Scientist: The target is the HTH araC/xylS-type domain of HI_1052, an uncharacterized HTH-type transcriptional regulator from Haemophilus influenzae.

Target sequence: KRLNTALIAILQQPQNDWHIEQLAELATMSRANFIRIFQQHIGMSPGRFLTKVRLQSAAFLLKQSQQSVLAIALEVGYQSEAHFCKVFKNYYQLSPSQYRKS

Starting nanobody, numbered sequentially along the chain: QLQLVESGGGLVQAGGSLRLSCTASGFSRLMGWFRQGPGKEREFVASIFWLGFLPNYADSVKGRFTISRDNAKNTLYLQMNSLKSEDTAVYYCAAKGGRSFGPLTSPSSVDYWGKGTRVTVSS

Predicted structure:
């Protein structure tokens, strides 16, 4: 299915700087059609889905590795530790450091 | 390196069910199951992405087997129903490495293998 190509891209390479136009092109759809079909099948926008995959990947790495918070942020596609910590805390209600200890 | 440990294999009569488990020592975004029957090549059975997305099945098992994973326990499952004698094989857990790209549909695409668990389906 055409949507799967965009999903696989996000799921395998969440750190990439994905834009809606690129994802729609991978799915061989117009931008408008891609957004509509993605929301219909996934239940959220492509941007929210990318954020979900990045943060859940980071949460796993926090528990399963000894990598620094900065290294994890970069690994999952964030350019600053400060921004990553803010987005992570908004999503999990704990800072990355607190999440690792829990 | 990523270690994969399978369990749940055994002897079962045709028409029966088994559930295989695979516990992983590390993170993988794409995991699956392969099997090797007597005198045969190792073949793809099923795969699934992290978060449960995009389960994929070989035609021979579609409708009878269900792949799933529990990310919190870092465990992959294969529920095998309506088992047939031709399902007799050693079943291997398989995973892609963290930076590995591409599908998990042939043995050459696999970065990490488990030791396998034997399933025997008697008639």

Colleague: The structures and the changes in binding are all computed predictions, unconfirmed by measurement.

Scientist: What happens with R99G and F101I together in the nanobody?

Colleague: R99 forms a salt bridge with target E75, and F101 rests against target Q12 and Q13. The pair is expected to reduce affinity slightly, so the start remains the working design. G99 has no stable contact, and I101 keeps only Q13. The lost charge pair may be the cost, though this design alone cannot separate the edits.

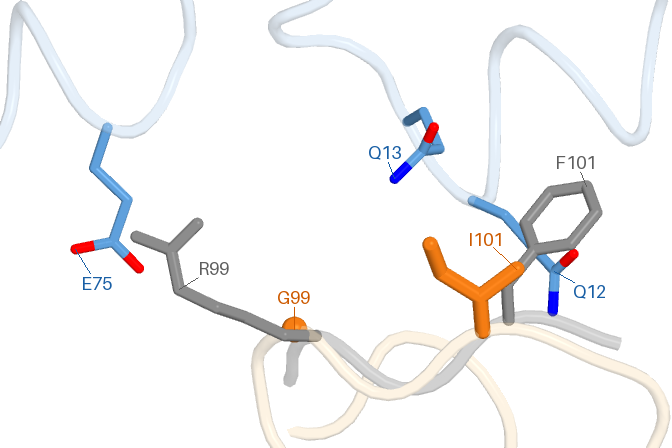
R99G and F101I with target Q12, Q13 and E75, showing old side chains in gray, new ones in orange and target residues in blue. In every panel, a dashed line is a polar contact in that particular model; the discussion ignores those that don't recur across predictions.

Scientist: What about W50N?

Colleague: W50 lies against target Q56, S57 and F60. Affinity is expected to stay about the same, and the edit is not kept. Asparagine only grazes target L11 and S57, which suggests that tryptophan contributes less than its broad contact implies.

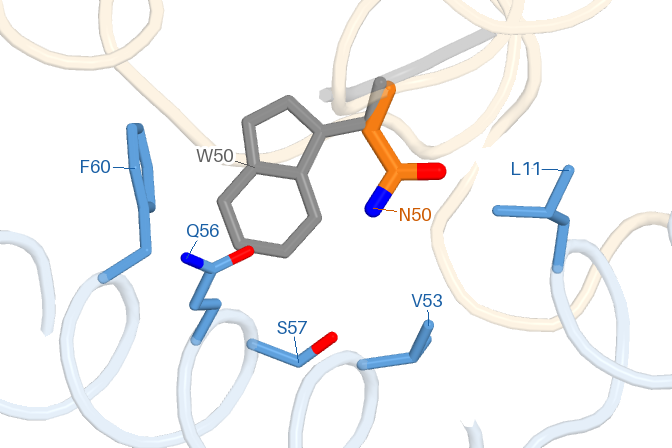
W50N with target L11, V53, Q56, S57 and F60.

Scientist: How does G102L fare?

Colleague: The backbone of G102 hydrogen-bonds to target Q12. Leucine is expected to reduce affinity greatly. It makes no lasting contact, although the backbone of nanobody S100 now bonds to Q12. Glycine probably permits a loop shape that a bulky residue cannot easily adopt.

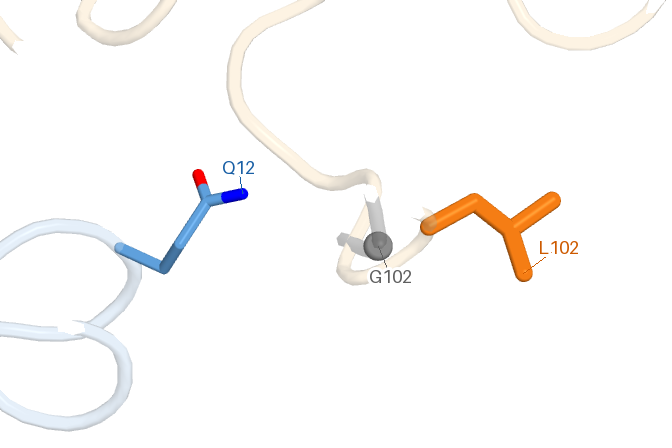
G102L with target Q12.

Scientist: And G26V, at another glycine?

Colleague: G26 only brushes target F60. This edit is expected to reduce affinity. Valine touches F60 just as lightly, while nanobody F27, L51 and L54 lose contact with target S57, Q56 and L7, respectively. Nanobody R99 gains some packing, but the branched valine may distort its loop and shift the overall fit.

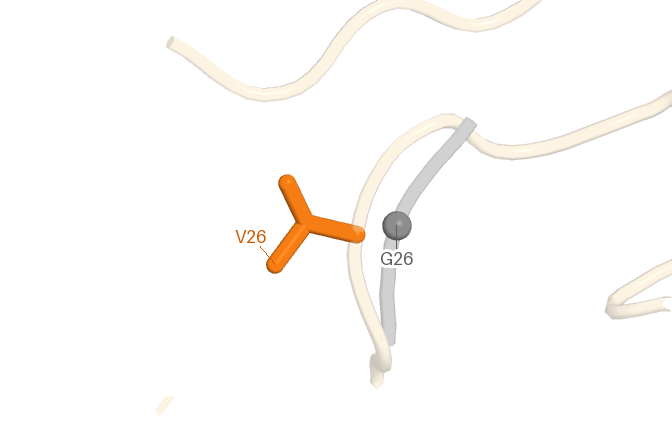
G26V, with no target residue near enough to draw.

Scientist: What do F49Y and G98R do together?

Colleague: Nanobody F49 sits against target I8, L11 and Q12, while G98 has no consistent partner. The pair is expected to enhance affinity, and both edits enter the working design. Y49 keeps the same neighbors, and R98 adds a hydrogen bond to target Q67 and a salt bridge to target E75. Those polar contacts are a plausible reason, but neither edit is assessed alone.

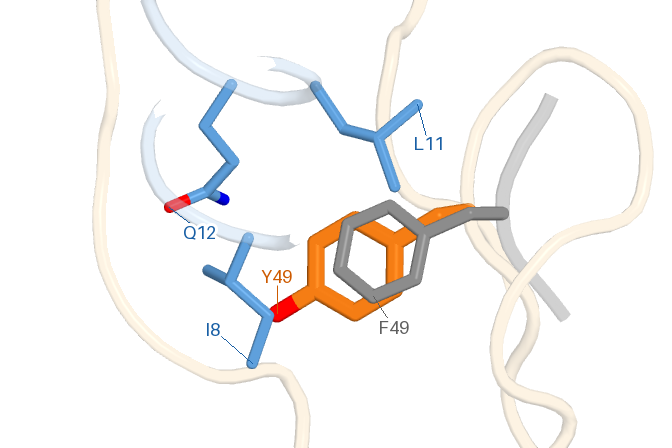
F49Y with target I8, L11 and Q12.

Scientist: On that background, what does F101I do by itself?

Colleague: The phenylalanine touches target Q12 and Q13. Isoleucine is expected to enhance affinity and is carried forward. It touches only Q13, so added contact is not the explanation; a smaller side chain may simply fit better beside this target loop. That also points to R99G as the liability in the earlier pair, although the background differs.

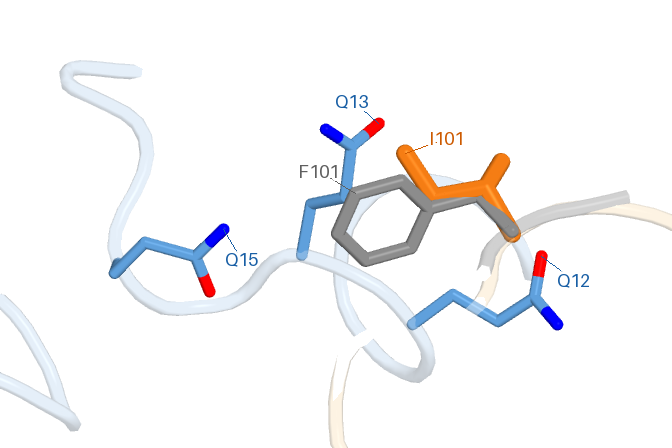
F101I with target Q12, Q13 and Q15.

Scientist: Suppose that position takes a charge, with I101R?

Colleague: I101 leans on target Q13. Here the expectation is reduced affinity, so isoleucine stays. Arginine still reaches Q13, and the contacts don't explain the drop. Perhaps confining a long, charged side chain is costly when it gains no salt bridge.

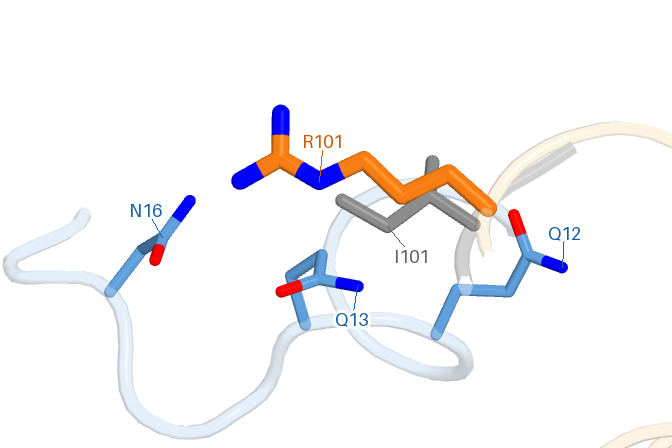
I101R with target Q12, Q13 and N16.

Scientist: What comes of W50T?

Colleague: In the working design, W50 rests only on target F60. Threonine is expected to reduce affinity. It skims target L11 and Q56, and neighboring nanobody L51 trades target V53 for K52. Leaving F60 uncovered may matter, but asparagine is neutral in the starting design, so size alone is an incomplete explanation. Threonine's branching or the changed background could contribute.

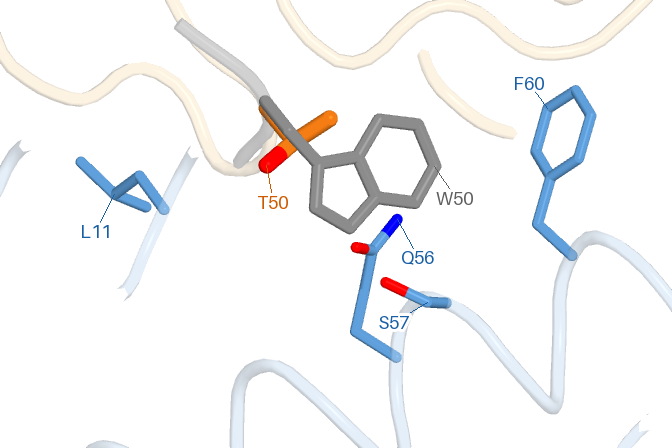
W50T with target L11, Q56, S57 and F60.

Scientist: And threonine next door, L51T?

Colleague: L51 nestles against target V53 and Q56. A large reduction in affinity is expected. T51 meets target L11 instead, and amid other rearrangements, nanobody R29 loses its contacts with target Q12 and S57. Leucine's nonpolar reach probably seats this region in a way that short, polar threonine cannot.

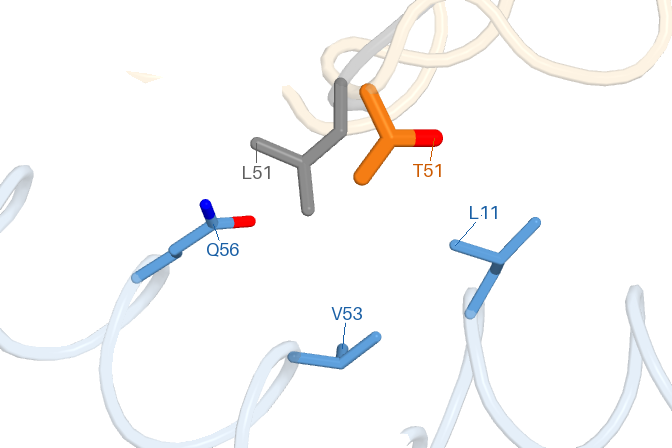
L51T with target L11, V53 and Q56.

Scientist: What if I101V trims the side chain by one carbon?

Colleague: Isoleucine's partner is target Q13. The edit is expected to enhance affinity slightly, and valine joins the working design. It keeps the same contact, which suggests that the extra carbon is unnecessary, though the contacts reveal no reason for the small gain.

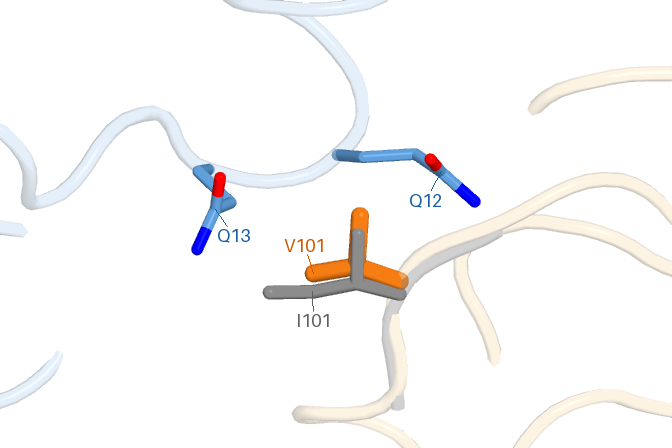
I101V with target Q12 and Q13.

Scientist: How does the design with R29L compare?

Colleague: R29 lies along target Q12 and P14 and hydrogen-bonds to target S57. Leucine is expected to reduce affinity sharply. It touches target L11 and Q12 but gives up P14 and the hydrogen bond, while nanobody F27 loses target S57 and L61. Arginine likely does two jobs, packing with its long stem and bonding through its polar tip.

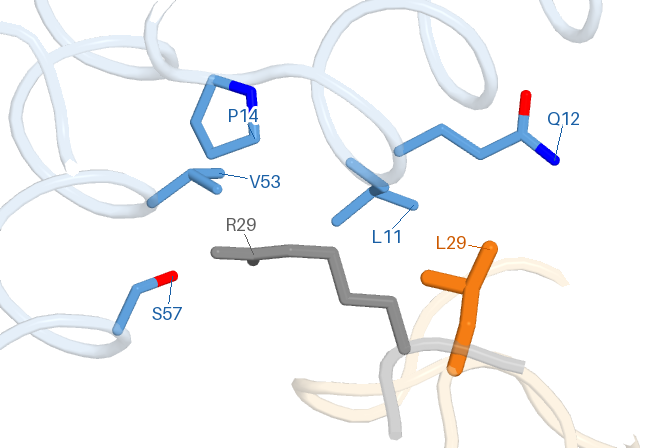
R29L with target L11, Q12, P14, V53 and S57.

Scientist: Tyrosine can both pack and hydrogen-bond. What does R29Y give?

Colleague: It replaces the same arginine contacts with target Q12, P14 and S57. This too is expected to reduce affinity greatly, so R29 stays. Tyrosine retains only Q12, and nanobody F27 suffers the same losses. A rigid ring presumably cannot place its hydroxyl where flexible arginine places its tip.

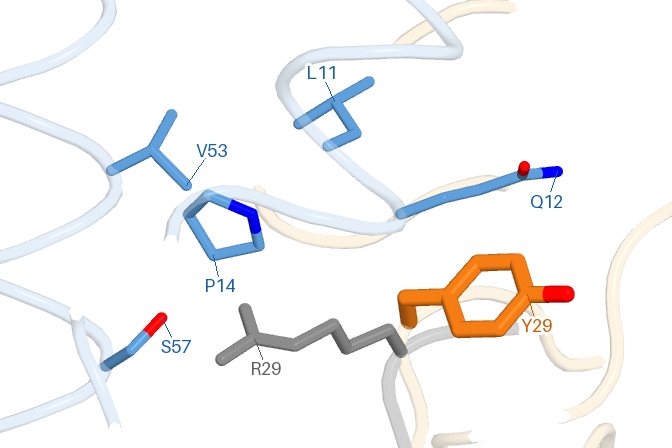
R29Y with target L11, Q12, P14, V53 and S57.

Scientist: What about a larger ring, with Y49W?

Colleague: Y49 covers target I8, L11 and Q12. Tryptophan is expected to reduce affinity. It covers the same residues, but nanobody L51 loses target Q56, so the extra bulk may nudge nearby packing out of place.

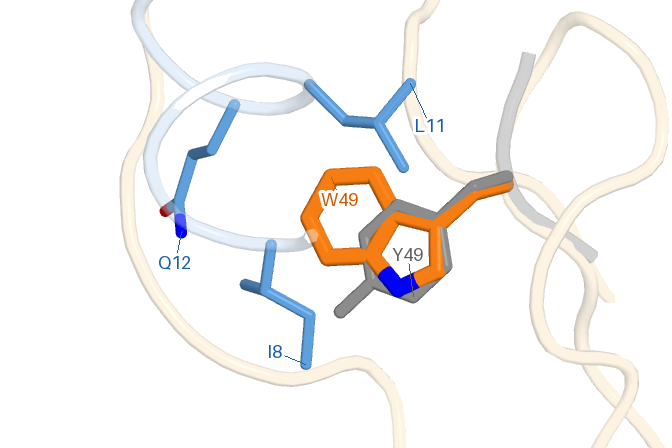
Y49W with target I8, L11 and Q12.

Scientist: And removing the ring, with Y49S?

Colleague: Again the tyrosine starts on target I8, L11 and Q12. Serine is expected to reduce affinity by a wide margin, and Y49 is retained. The nanobody cannot be placed reliably in this model, so its contacts are unknown. Serine is probably too small and polar for this largely hydrophobic patch.

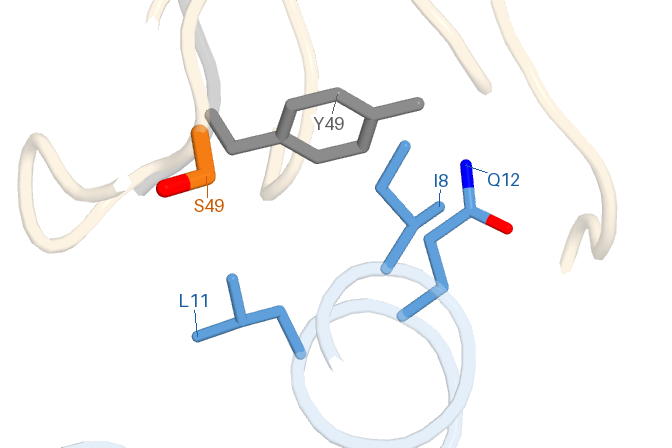
Y49S with target I8, L11 and Q12.

Scientist: How does W50F turn out?

Colleague: W50 still rests on target F60 alone. Phenylalanine is expected to enhance affinity and becomes part of the working design. It contacts target Q56 and S57 as well as F60. The smaller ring seems to settle against this helix better than tryptophan, while supplying packing that asparagine and threonine lack.

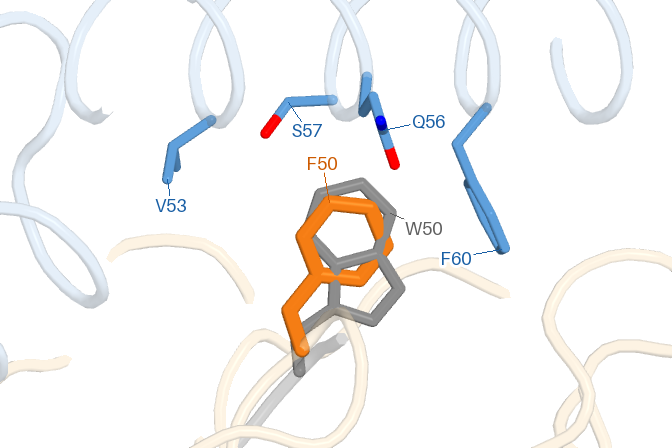
W50F with target V53, Q56, S57 and F60.

Scientist: What happens when R98P is combined with V101F?

Colleague: R98 bonds to target Q67 and pairs with target E75, while V101 touches target Q13. Together the edits are expected to reduce affinity, and neither is kept. P98 holds no target residue, F101 touches Q12 and Q13, and nanobody L51 loses target V53. Both edits may contribute, since proline removes the polar contacts and constrains the backbone, and phenylalanine already ranks below isoleucine at 101.

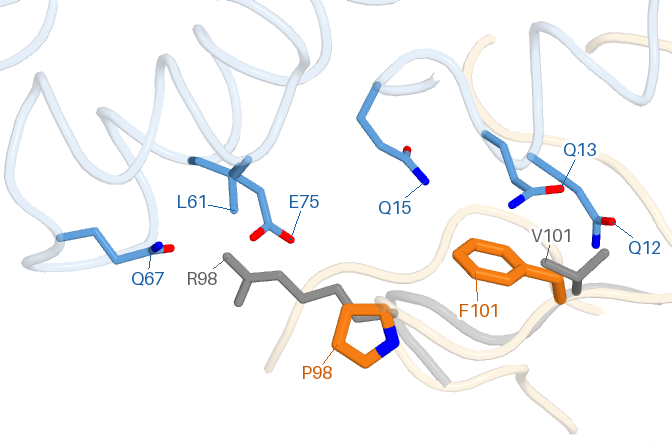
R98P and V101F with target Q12, Q13, Q15, L61, Q67 and E75.

Scientist: Which design ranks highest overall?

Colleague: The one carrying F49Y, W50F, G98R and F101V relative to the start. Together these edits are expected to enhance affinity greatly, and the interface is modelled with confidence.

Its sequence is: QLQLVESGGGLVQAGGSLRLSCTASGFSRLMGWFRQGPGKEREFVASIYFLGFLPNYADSVKGRFTISRDNAKNTLYLQMNSLKSEDTAVYYCAAKGRRSVGPLTSPSSVDYWGKGTRVTVSS

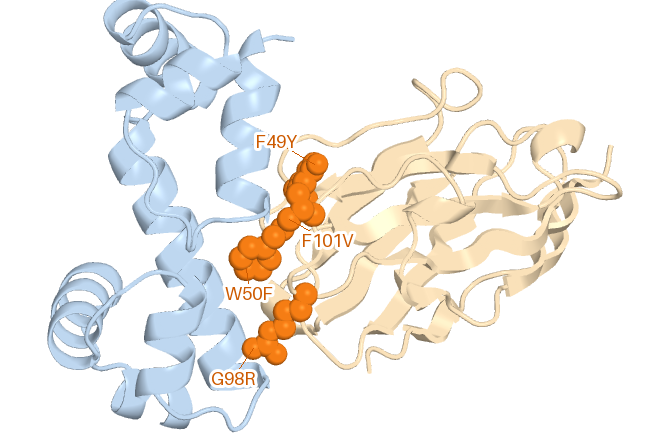
The whole final complex, with the target in pale blue, the nanobody in pale orange and side chains that differ from the start as orange spheres.

Scientist: So what does this target want from a binder?

Colleague: The predictions favor a closely fitted hydrophobic center. That means a single aromatic ring at nanobody position 49 over target I8, L11 and Q12, phenylalanine at 50 against target Q56, S57 and F60, and leucine at 51 against target K52, V53 and Q56. Nanobody F27, F53 and L54 extend this packing, though no edit probes them directly.

Around that center, they favor arginine at nanobody position 29 to reach target P14 and S57, and probably arginine at 98 for target Q67 and E75, with R99 left in place. Beside target Q12 and Q13, they prefer a compact nonpolar residue at nanobody position 101 and glycine at 102.

On the nanobody, they disfavor tryptophan or serine at 49, threonine at 50 or 51, arginine or phenylalanine at 101, leucine or tyrosine at 29, and bulky replacements for G26 or G102.